# A helical minibinder against a ferritin family protein

The target was a ferritin family protein from Neglectibacter timonensis, and the starting design was a helical minibinder of 94 residues.

Target sequence: MKQTINGMGEHKWNSNCRFQTRRRIRPCGFRGPSPVCVQAMLENIGSCHSEMTAIALYLYDSVLTRERWPKIAEYFHHIMIVEMRHLELFCQAAQLLGADPRLWSNAGGASYWNASCCSYRKDLPALLNAAAAGESQTIAQYRRQAEQLPDPNICELLKRILLDEEKHLVIFRRLYQEYCGPGRQN

Starting design: DDDADDDASDADEELLEMLEQLMEEREEVEEDASEEELEELDELFWALIDILLSADDDPDAAGAADRRRARARKLWEALSEFISRIKARRARRR

The two are predicted to dock like this:
Amino acid sequence: MKQTINGMGEHKWNSNCRFQTRRRIRPCGFRGPSPVCVQAMLENIGSCHSEMTAIALYLYDSVLTRERWPKIAEYFHHIMIVEMRHLELFCQAAQLLGADPRLWSNAGGASYWNASCCSYRKDLPALLNAAAAGESQTIAQYRRQAEQLPDPNICELLKRILLDEEKHLVIFRRLYQEYCGPGRQN
Amino acid sequence: DDDADDDASDADEELLEMLEQLMEEREEVEEDASEEELEELDELFWALIDILLSADDDPDAAGAADRRRARARKLWEALSEFISRIKARRARRR
């Protein structure tokens, strides 16, 4: 949400765009039907390893760390918001391709995404390692999808989202090093 | 052995600094790079990310941290030179 009292809120977020790339990621354009692209979009939306899982997990991590590690909580909060935009983009692409963009990994499947997909951790090293591992898995998945899917507009969307995920990985590894790693703050 | 642990931590910090700087520089040249140049930048950057993710953390393997650092520096140099070429082309057009 923009802050407009003195304009500092909007400028502050733009100057702190380290959570996402500066260029806005635009919704994908239609190139024709593609069942394999539909499946990839639904997996990114609502499988247990998905944008929805990242949103739910980072919400929890943000709340959990707020009192003791407020800077870490701020990072989780803002990264969660970036993942919400990624979810929206994948849902828009799924709908464009003719699929119902509910939070499921299979159109017409019997179950929706739910929080049992989240592997909640309570101690700081574990939750930062889990976040970094999740980003690593996402990077590998989106790279594979961008190299293999037949729709060039979907591939371009994935490559743009992937740049944000790379930033998230580096952030979580930096936070781990600063707060948890053997190179302790001196 | 404290020196080995310190070397591994220093290598990880150097790699993170390289990645943070390269992410900023990539965004600075994104508008001036061709689609083919952006693809090559992405591939080189992915290779650097893979070094960050590598499991070669055996503390008993002498020189493992040094080899990881050397690979990262080689990629850093290639990326930096590539970005500099794009920046130099931009400057000539202005």

All structures and all effects on binding described here were computed, not measured.

The binder lay with its first two helices against the target. From the first, Leu16, Leu19, Glu20 and Met23 gathered around the target's Val170, with Glu20 also forming a salt bridge to Arg174. Further along, the binder's Glu27, Glu30 and Glu31 met a target loop carrying Thr21, Arg22 and Arg23. From the second helix, Trp46 and Asp50 engaged the target's Arg143, while Leu52 and Leu53 covered its Leu169. Each mutant was compared with the working design, the best found up to that point.

## E24D/E27P

The binder's Glu24 only grazed the target's Arg22. Glu27 lay against Thr21, hydrogen-bonded to the Arg22 backbone and formed salt bridges with Arg22 and Lys167. With both replaced, the design was expected to be a much weaker binder, and no reliable pose emerged. Proline removes the charge and disrupts helical hydrogen bonding, either of which could explain the loss, although E24D may have contributed.

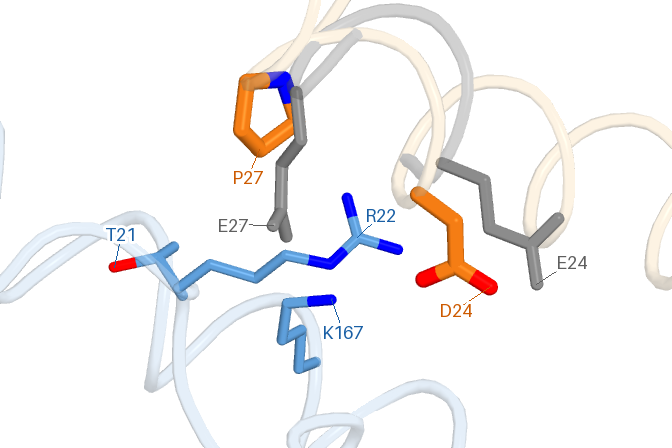
E27P and E24D laid onto the earlier pose near the target's Thr21, Arg22 and Lys167, with old side chains in gray, new ones in orange and target residues in blue. Each close-up shows one of several predicted models, with close polar atoms joined by dashes; the text follows the consensus of the predictions, so the two can differ.

## E24D

Here the binder's Glu24, with its marginal contact to the target's Arg22, was shortened alone. A weaker binder was expected. Asp24 found no lasting partner, and the binder's Trp46 came away from the target's Leu162. Aspartate favors helices less than glutamate does, but the contacts offered no clear explanation.

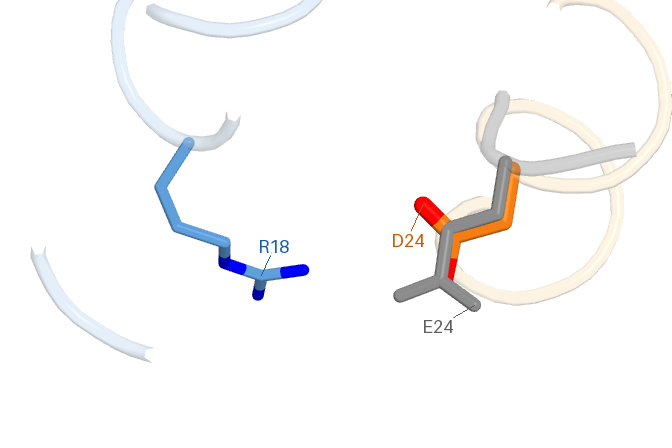
E24D, shown with the target's Arg18.

## D12Y

Asp12, in the binder's first helix, had no steady contact with the target. Its tyrosine mutant was expected to bind more weakly. The ring just brushed the target's Arg173 and Gln177, while the pose shifted and contacts were lost, including Glu20 with the target's Val170 and Glu27 with its Arg22. The new contact apparently did not repay the disturbance.

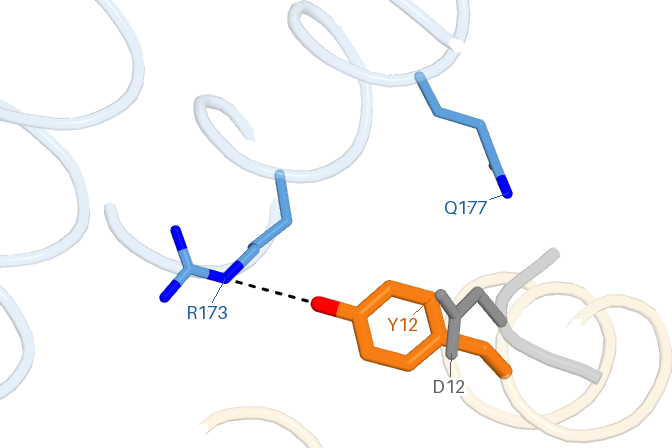
D12Y, shown with the target's Arg173 and Gln177.

## E27K

This mutation reversed the charge of the binder's Glu27, the link between the target's Thr21–Arg22 loop and Lys167. The result was expected to be a far weaker binder and could not be placed with confidence. Lysine suits a helix well, so the likely cause was electrostatic: a positive group had replaced the carboxylate between two positive target residues.

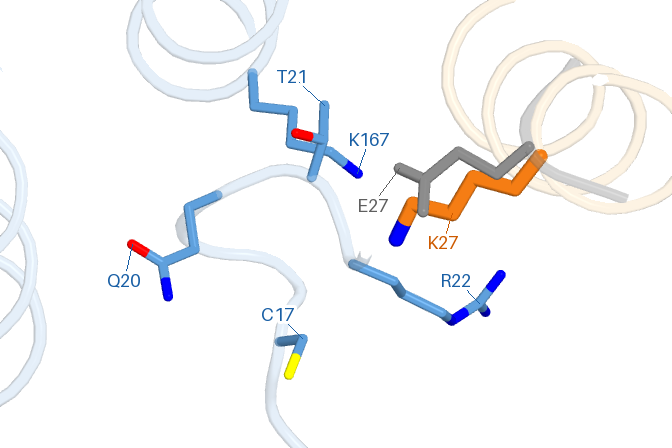
E27K laid onto the earlier pose, with the target's Cys17, Gln20, Thr21, Arg22 and Lys167.

## L53I

Leu53, in the binder's second helix, rested against the target's Ser136 and Leu169. With isoleucine there, the design was expected to be a stronger binder, and it became the working design. Ile53 kept both partners. Elsewhere, the binder's Arg26 exchanged its contact with the target's Leu163 for a salt bridge to Glu166, and Glu27 lost its hydrogen bond to the loop backbone. Branching closer to the main chain may have improved the hydrophobic fit and subtly reseated the helices.

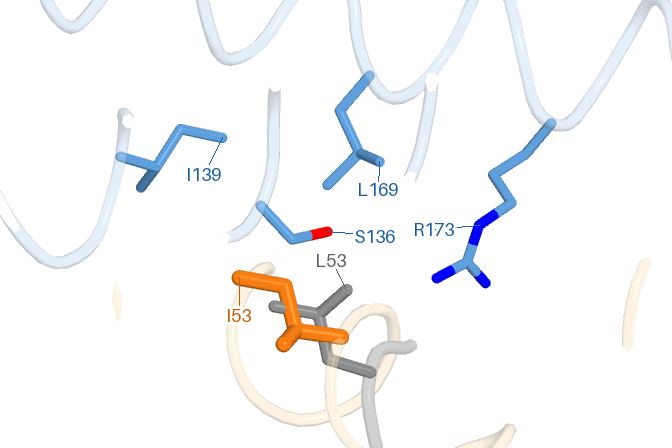
L53I, shown with the target's Ser136, Ile139, Leu169 and Arg173.

## L16H/E27N/E35D/F82L

In the working design, Leu16 lay against the target's Arg173 and Arg174, Glu27 paired with Lys167, and Glu35 sat near the like-charged Glu156. Phe82, in the third helix, had no regular target contact. Changing all four gave what was expected to be a much weaker binder, with no dependable pose. Losing the charge at 27 and the aliphatic packing at 16 were both plausible causes, but their effects could not be separated.

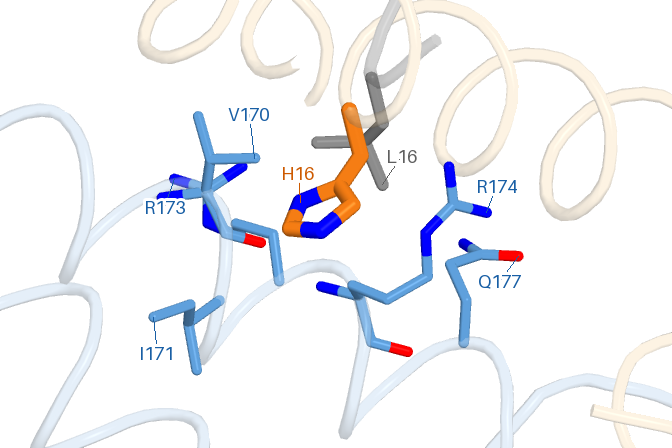
L16H laid onto the earlier pose, with the target's Val170, Ile171, Arg173, Arg174 and Gln177.

## E13L/W46A

By this stage the binder's Glu13 formed a salt bridge with the target's Arg174, and Trp46 leaned on Arg143. The double mutant was expected to be a stronger binder and was carried forward.

In a shifted pose, Leu13 lay against the target's Arg174, Gln177 and Glu178, and the backbone of Ala46 hydrogen-bonded to Arg143. The binder's Glu24 gained a salt bridge to Arg18 and Glu27 recovered its hydrogen bond to the loop, although some packing at the target's Val170 and Leu169 was lost. Leucine can cover the nonpolar stems of long polar side chains, and removing the indole may have let the second helix settle differently. Neither mutation was tested alone.

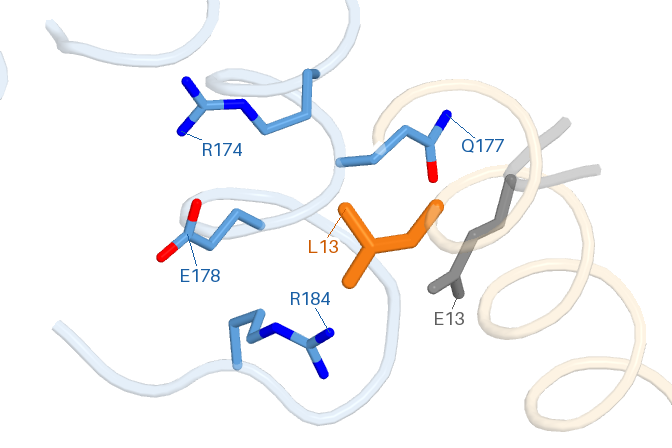
E13L, shown with the target's Arg174, Gln177, Glu178 and Arg184.

## D12Y/E17D/E24D/E30D

All four positions lay in the binder's first helix. Asp12 skimmed the target's Gln177, and Glu17 touched Arg174 while sitting near the like-charged Glu178. Glu24 paired with Arg18, and Glu30 lay against Arg23 and hydrogen-bonded to its backbone. Together the mutations were expected to make a stronger binder, which became the new working design.

Tyr12 now rested on the target's Gln177, Asp17 formed a salt bridge with Arg174, and Asp30 formed one with Arg23. Asp24 had no stable partner. The binder's Glu20 returned to Val170, and its Arg26 regained the bridge to Glu166, lost in the previous step. The shorter acids at 17 and 30 may have placed their charges better, though no single mutation could be credited. D12Y and E24D had each been unfavorable alone in the starting design, so their effects either depended on context or were outweighed here.

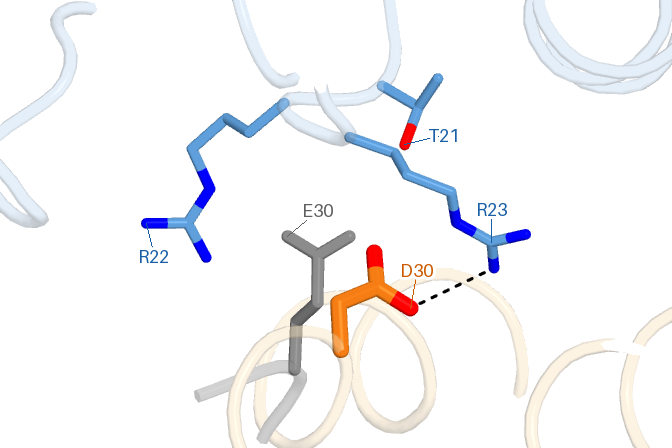
E30D, shown with the target's Thr21, Arg22 and Arg23.

## F45I

Phe45, in the binder's second helix, made only glancing contact with the target's Glu166. Isoleucine in its place was expected to yield a weaker binder. Ile45 had no steady hold on the target. A few contacts appeared elsewhere, but the binder's Arg26 lost Glu166 and Leu16 lost Arg173. The ring may have mattered more for supporting neighboring side chains than for its own contact.

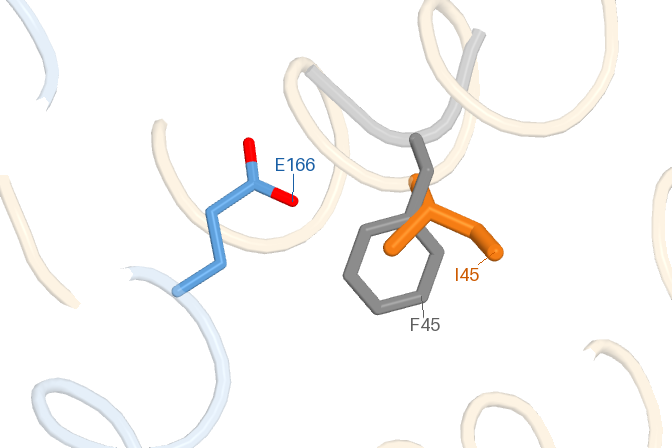
F45I, shown with the target's Glu166.

## E20L/Q21E

The binder's Glu20 both touched the target's Val170 and paired with Arg174, whereas Gln21 had no lasting contact. This mutant was expected to be a weaker binder. Leu20 reached the same two residues but could not form the salt bridge, and Glu21 remained unengaged. The pose shifted, and the binder's Ala46 and Asp50 released the target's Arg143. The missing charge at 20 was the likelier cause.

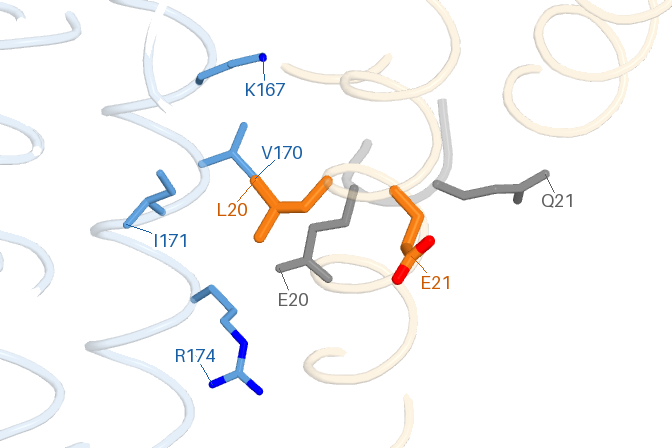
E20L and Q21E, shown with the target's Lys167, Val170, Ile171 and Arg174.

## L13A/F45I

The binder's Leu13 lay against the target's Gln177, and Phe45 grazed Glu166. Making both smaller was expected to produce a weaker binder. Ala13 scarcely reached Arg174 and Gln177, and Ile45 only skimmed Glu166. The binder's Arg26 again lost Glu166, while Leu38 and Asp42 left the target's Arg23. Since F45I was unfavorable alone, the cost of L13A remained uncertain.

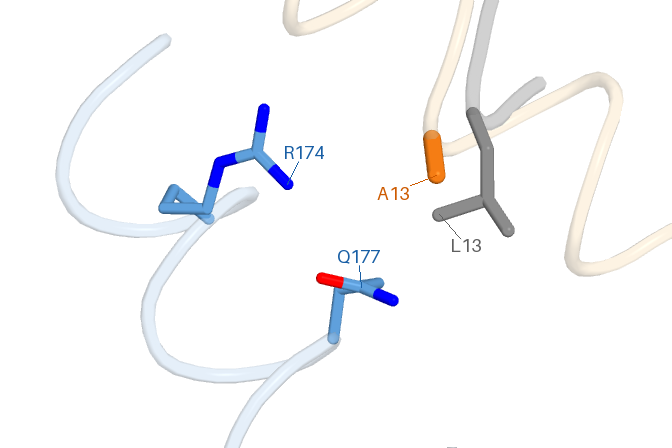
L13A, shown with the target's Arg174 and Gln177.

## D6I

Asp6, near the binder's N-terminus, had no sustained contact with the target. The isoleucine mutant was expected to bind about as well as the working design, which was retained. Ile6 also stayed unengaged, presumably too far out on the edge to matter.

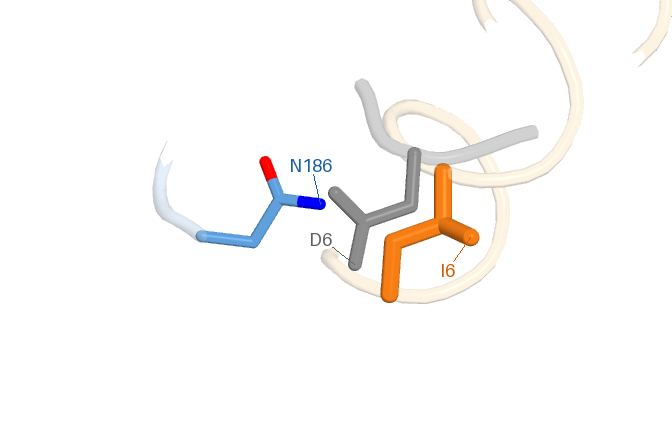
D6I, shown with the target's Asn186.

## D6I/E20L

This mutant combined a change at the binder's peripheral Asp6 with one at Glu20, partner of the target's Val170 and Arg174. The expectation was for a weaker binder. Ile6 brushed the target's Gly183, and Leu20 lay against Val170 and Ile171. The pose moved and the binder's Ala46 and Asp50 again lost Arg143. With D6I neutral alone, suspicion fell on E20L.

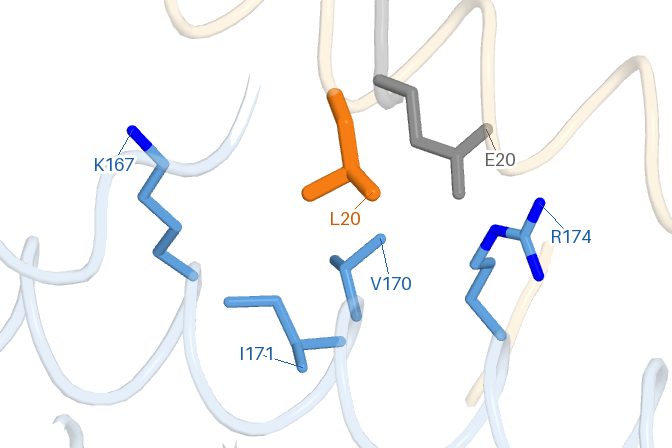
E20L, shown with the target's Lys167, Val170, Ile171 and Arg174.

## E20L

The binder's Glu20, which spanned the target's Val170 and Arg174, was next replaced by itself. The single mutant was expected to be a weaker binder. Leu20 touched both residues, but the pose shifted, breaking the links to the target's Arg143 and the bridge from the binder's Arg26 to Glu166. Glutamate evidently did two jobs, covering valine with its methylene groups and holding arginine with its carboxylate, and leucine could do only the first.

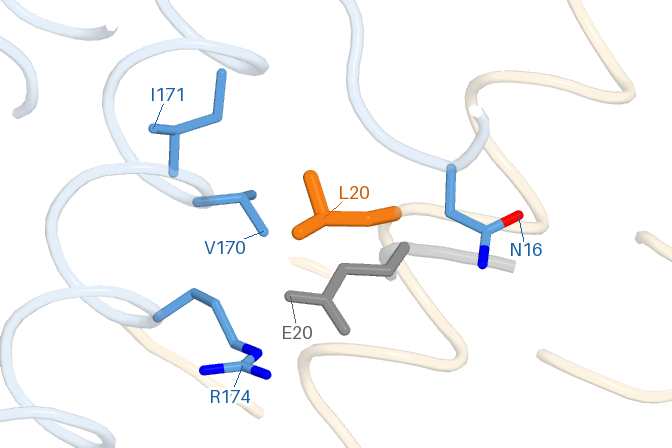
E20L, shown with the target's Asn16, Val170, Ile171 and Arg174.

## R26H/E35A/A46W/D56E

The binder's Arg26 paired with the target's Glu166 and lay near its Arg23. Glu35 paired with the target's own Arg26 and lay near Glu156. Ala46 bonded through its backbone to Arg143, and Asp56 formed a salt bridge with Arg173. With these four altered, a far weaker binder was expected.

The pose was a different one. Trp46 lay among the target's Lys71, Tyr75, Arg174 and Leu175 and hydrogen-bonded to Glu178. His26 grazed the region around Gln177, Glu56 touched Arg22, and Ala35 had no partner. Disturbing several polar anchors at once probably undid the original fit. Tryptophan had been accommodated at 46 in the starting design, so it could not be singled out.

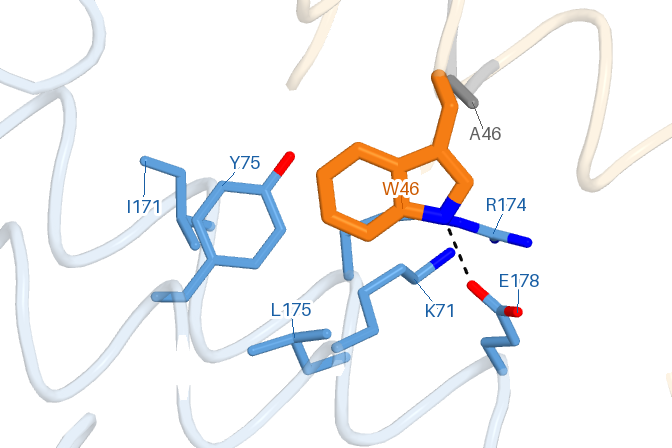
A46W, with the old binder laid onto the new pose, beside the target's Lys71, Tyr75, Ile171, Arg174, Leu175 and Glu178.

## R71E

Arg71, in the binder's third helix, had no steady target contact. After its charge was reversed, the design was expected to be neither a stronger nor a weaker binder, and the mutation was not kept. Glu71 was likewise clear of the target, which probably explained the indifference.

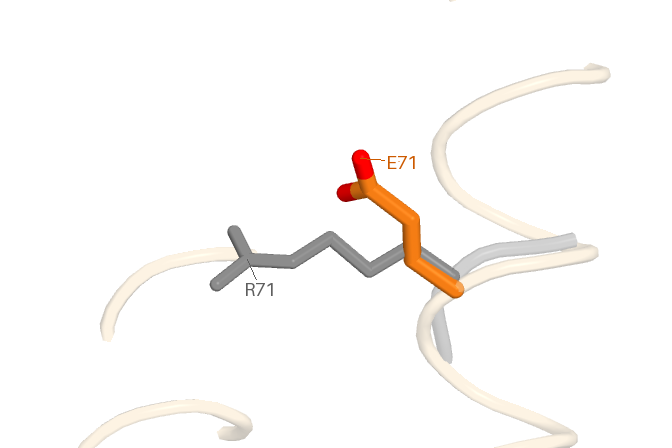
R71E, with no target residue close enough to be drawn.

## E20L/L44F

Here the change at the binder's Glu20, beside the target's Val170 and Arg174, was joined by one at Leu44, which had no regular target contact. The pair was expected to give a weaker binder. Leu20 touched both partners and Phe44 stayed off the interface. The binder's Met23 and Arg26 lost the target's Glu166, although Phe45 moved against it. The absent bridge to Arg174, common to every E20L mutant, was the simplest explanation.

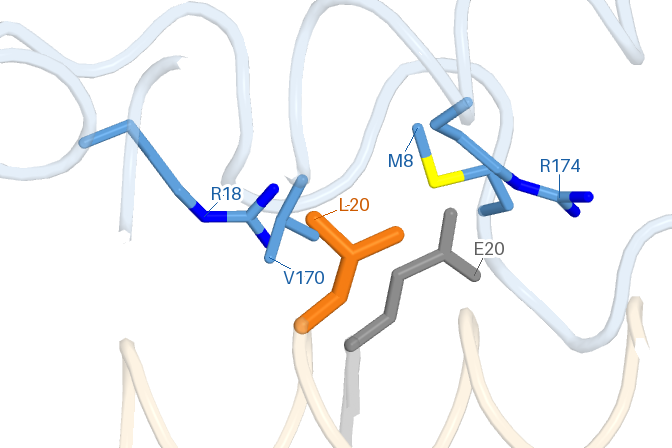
E20L, shown with the target's Met8, Arg18, Val170 and Arg174.

## E27N/D56Y/D60E/R68V

The binder's Glu27 hydrogen-bonded to the target's Thr21 and the Arg22 backbone and paired with Lys167, while Asp56 paired with Arg173. Asp60, in a loop, and Arg68, in the third helix, had no lasting target contacts. This mutant was expected to be a much weaker binder.

In a shifted pose, Asn27 hydrogen-bonded instead to the target's Asn16 and Cys17. Tyr56 lay against Arg173 without a salt bridge, and Glu60 and Val68 stayed unengaged. The binder's Leu19 and Glu20 left Val170, and Leu16 left Arg173. Neutralizing two acidic anchors probably allowed the slip, in keeping with the other replacements of Glu27.

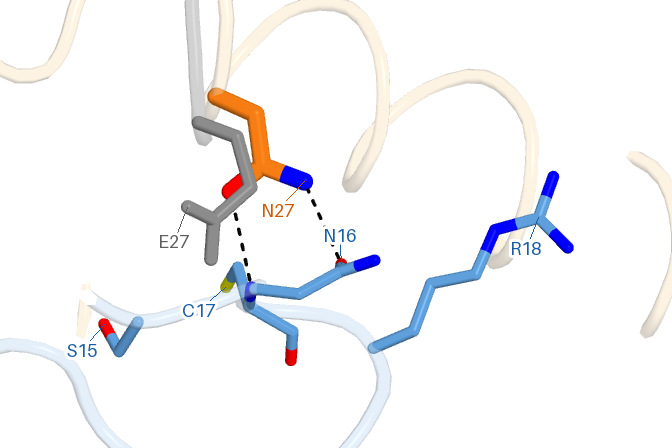
E27N, with the old binder laid onto the new pose, beside the target's Ser15, Asn16, Cys17 and Arg18.

## The final design

The best design carried D12Y/E13L/E17D/E24D/E30D/W46A/L53I. It had a confidently predicted interface and was expected to be a much stronger binder than the starting design.

Final design: DDDADDDASDAYLELLDMLEQLMDEREEVDEDASEEELEELDELFAALIDILISADDDPDAAGAADRRRARARKLWEALSEFISRIKARRARRR

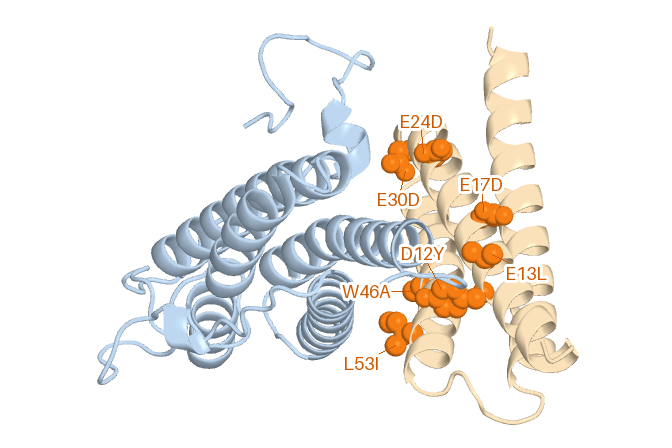
The final complex, with the target in pale blue, the binder in pale orange and the side chains that differ from the start as orange spheres.

## What the target wants from a binder

The predictions favored a hydrophobic center surrounded by acids matched to the target's basic residues. The binder's Leu19 and Met23 covered the target's Val170, Leu52 and Ile53 covered Leu169, and Leu16 lay along Arg173 and Arg174. Isoleucine was preferred to leucine at 53, and phenylalanine to isoleucine at 45.

Among the binder's acids, the evidence was clearest for Glu27, between the target's loop and Lys167, and Glu20, beside Arg174. Less directly tested were Asp17 facing the target's Arg174, Asp30 and Asp42 facing Arg23, Asp50 facing Arg143 and Asp56 facing Arg173. The binder's Arg26 supplied the opposite charge for Glu166. Tyr12 and Leu13 against the target's Gln177, and a small residue at 46, were favored only as parts of combinations.

The changes to avoid, by these predictions, were removing or reversing the charge at 27, trading Glu20 for leucine, and disturbing several salt bridges together. Substitutions at the binder's outlying positions 6 and 71 made little difference.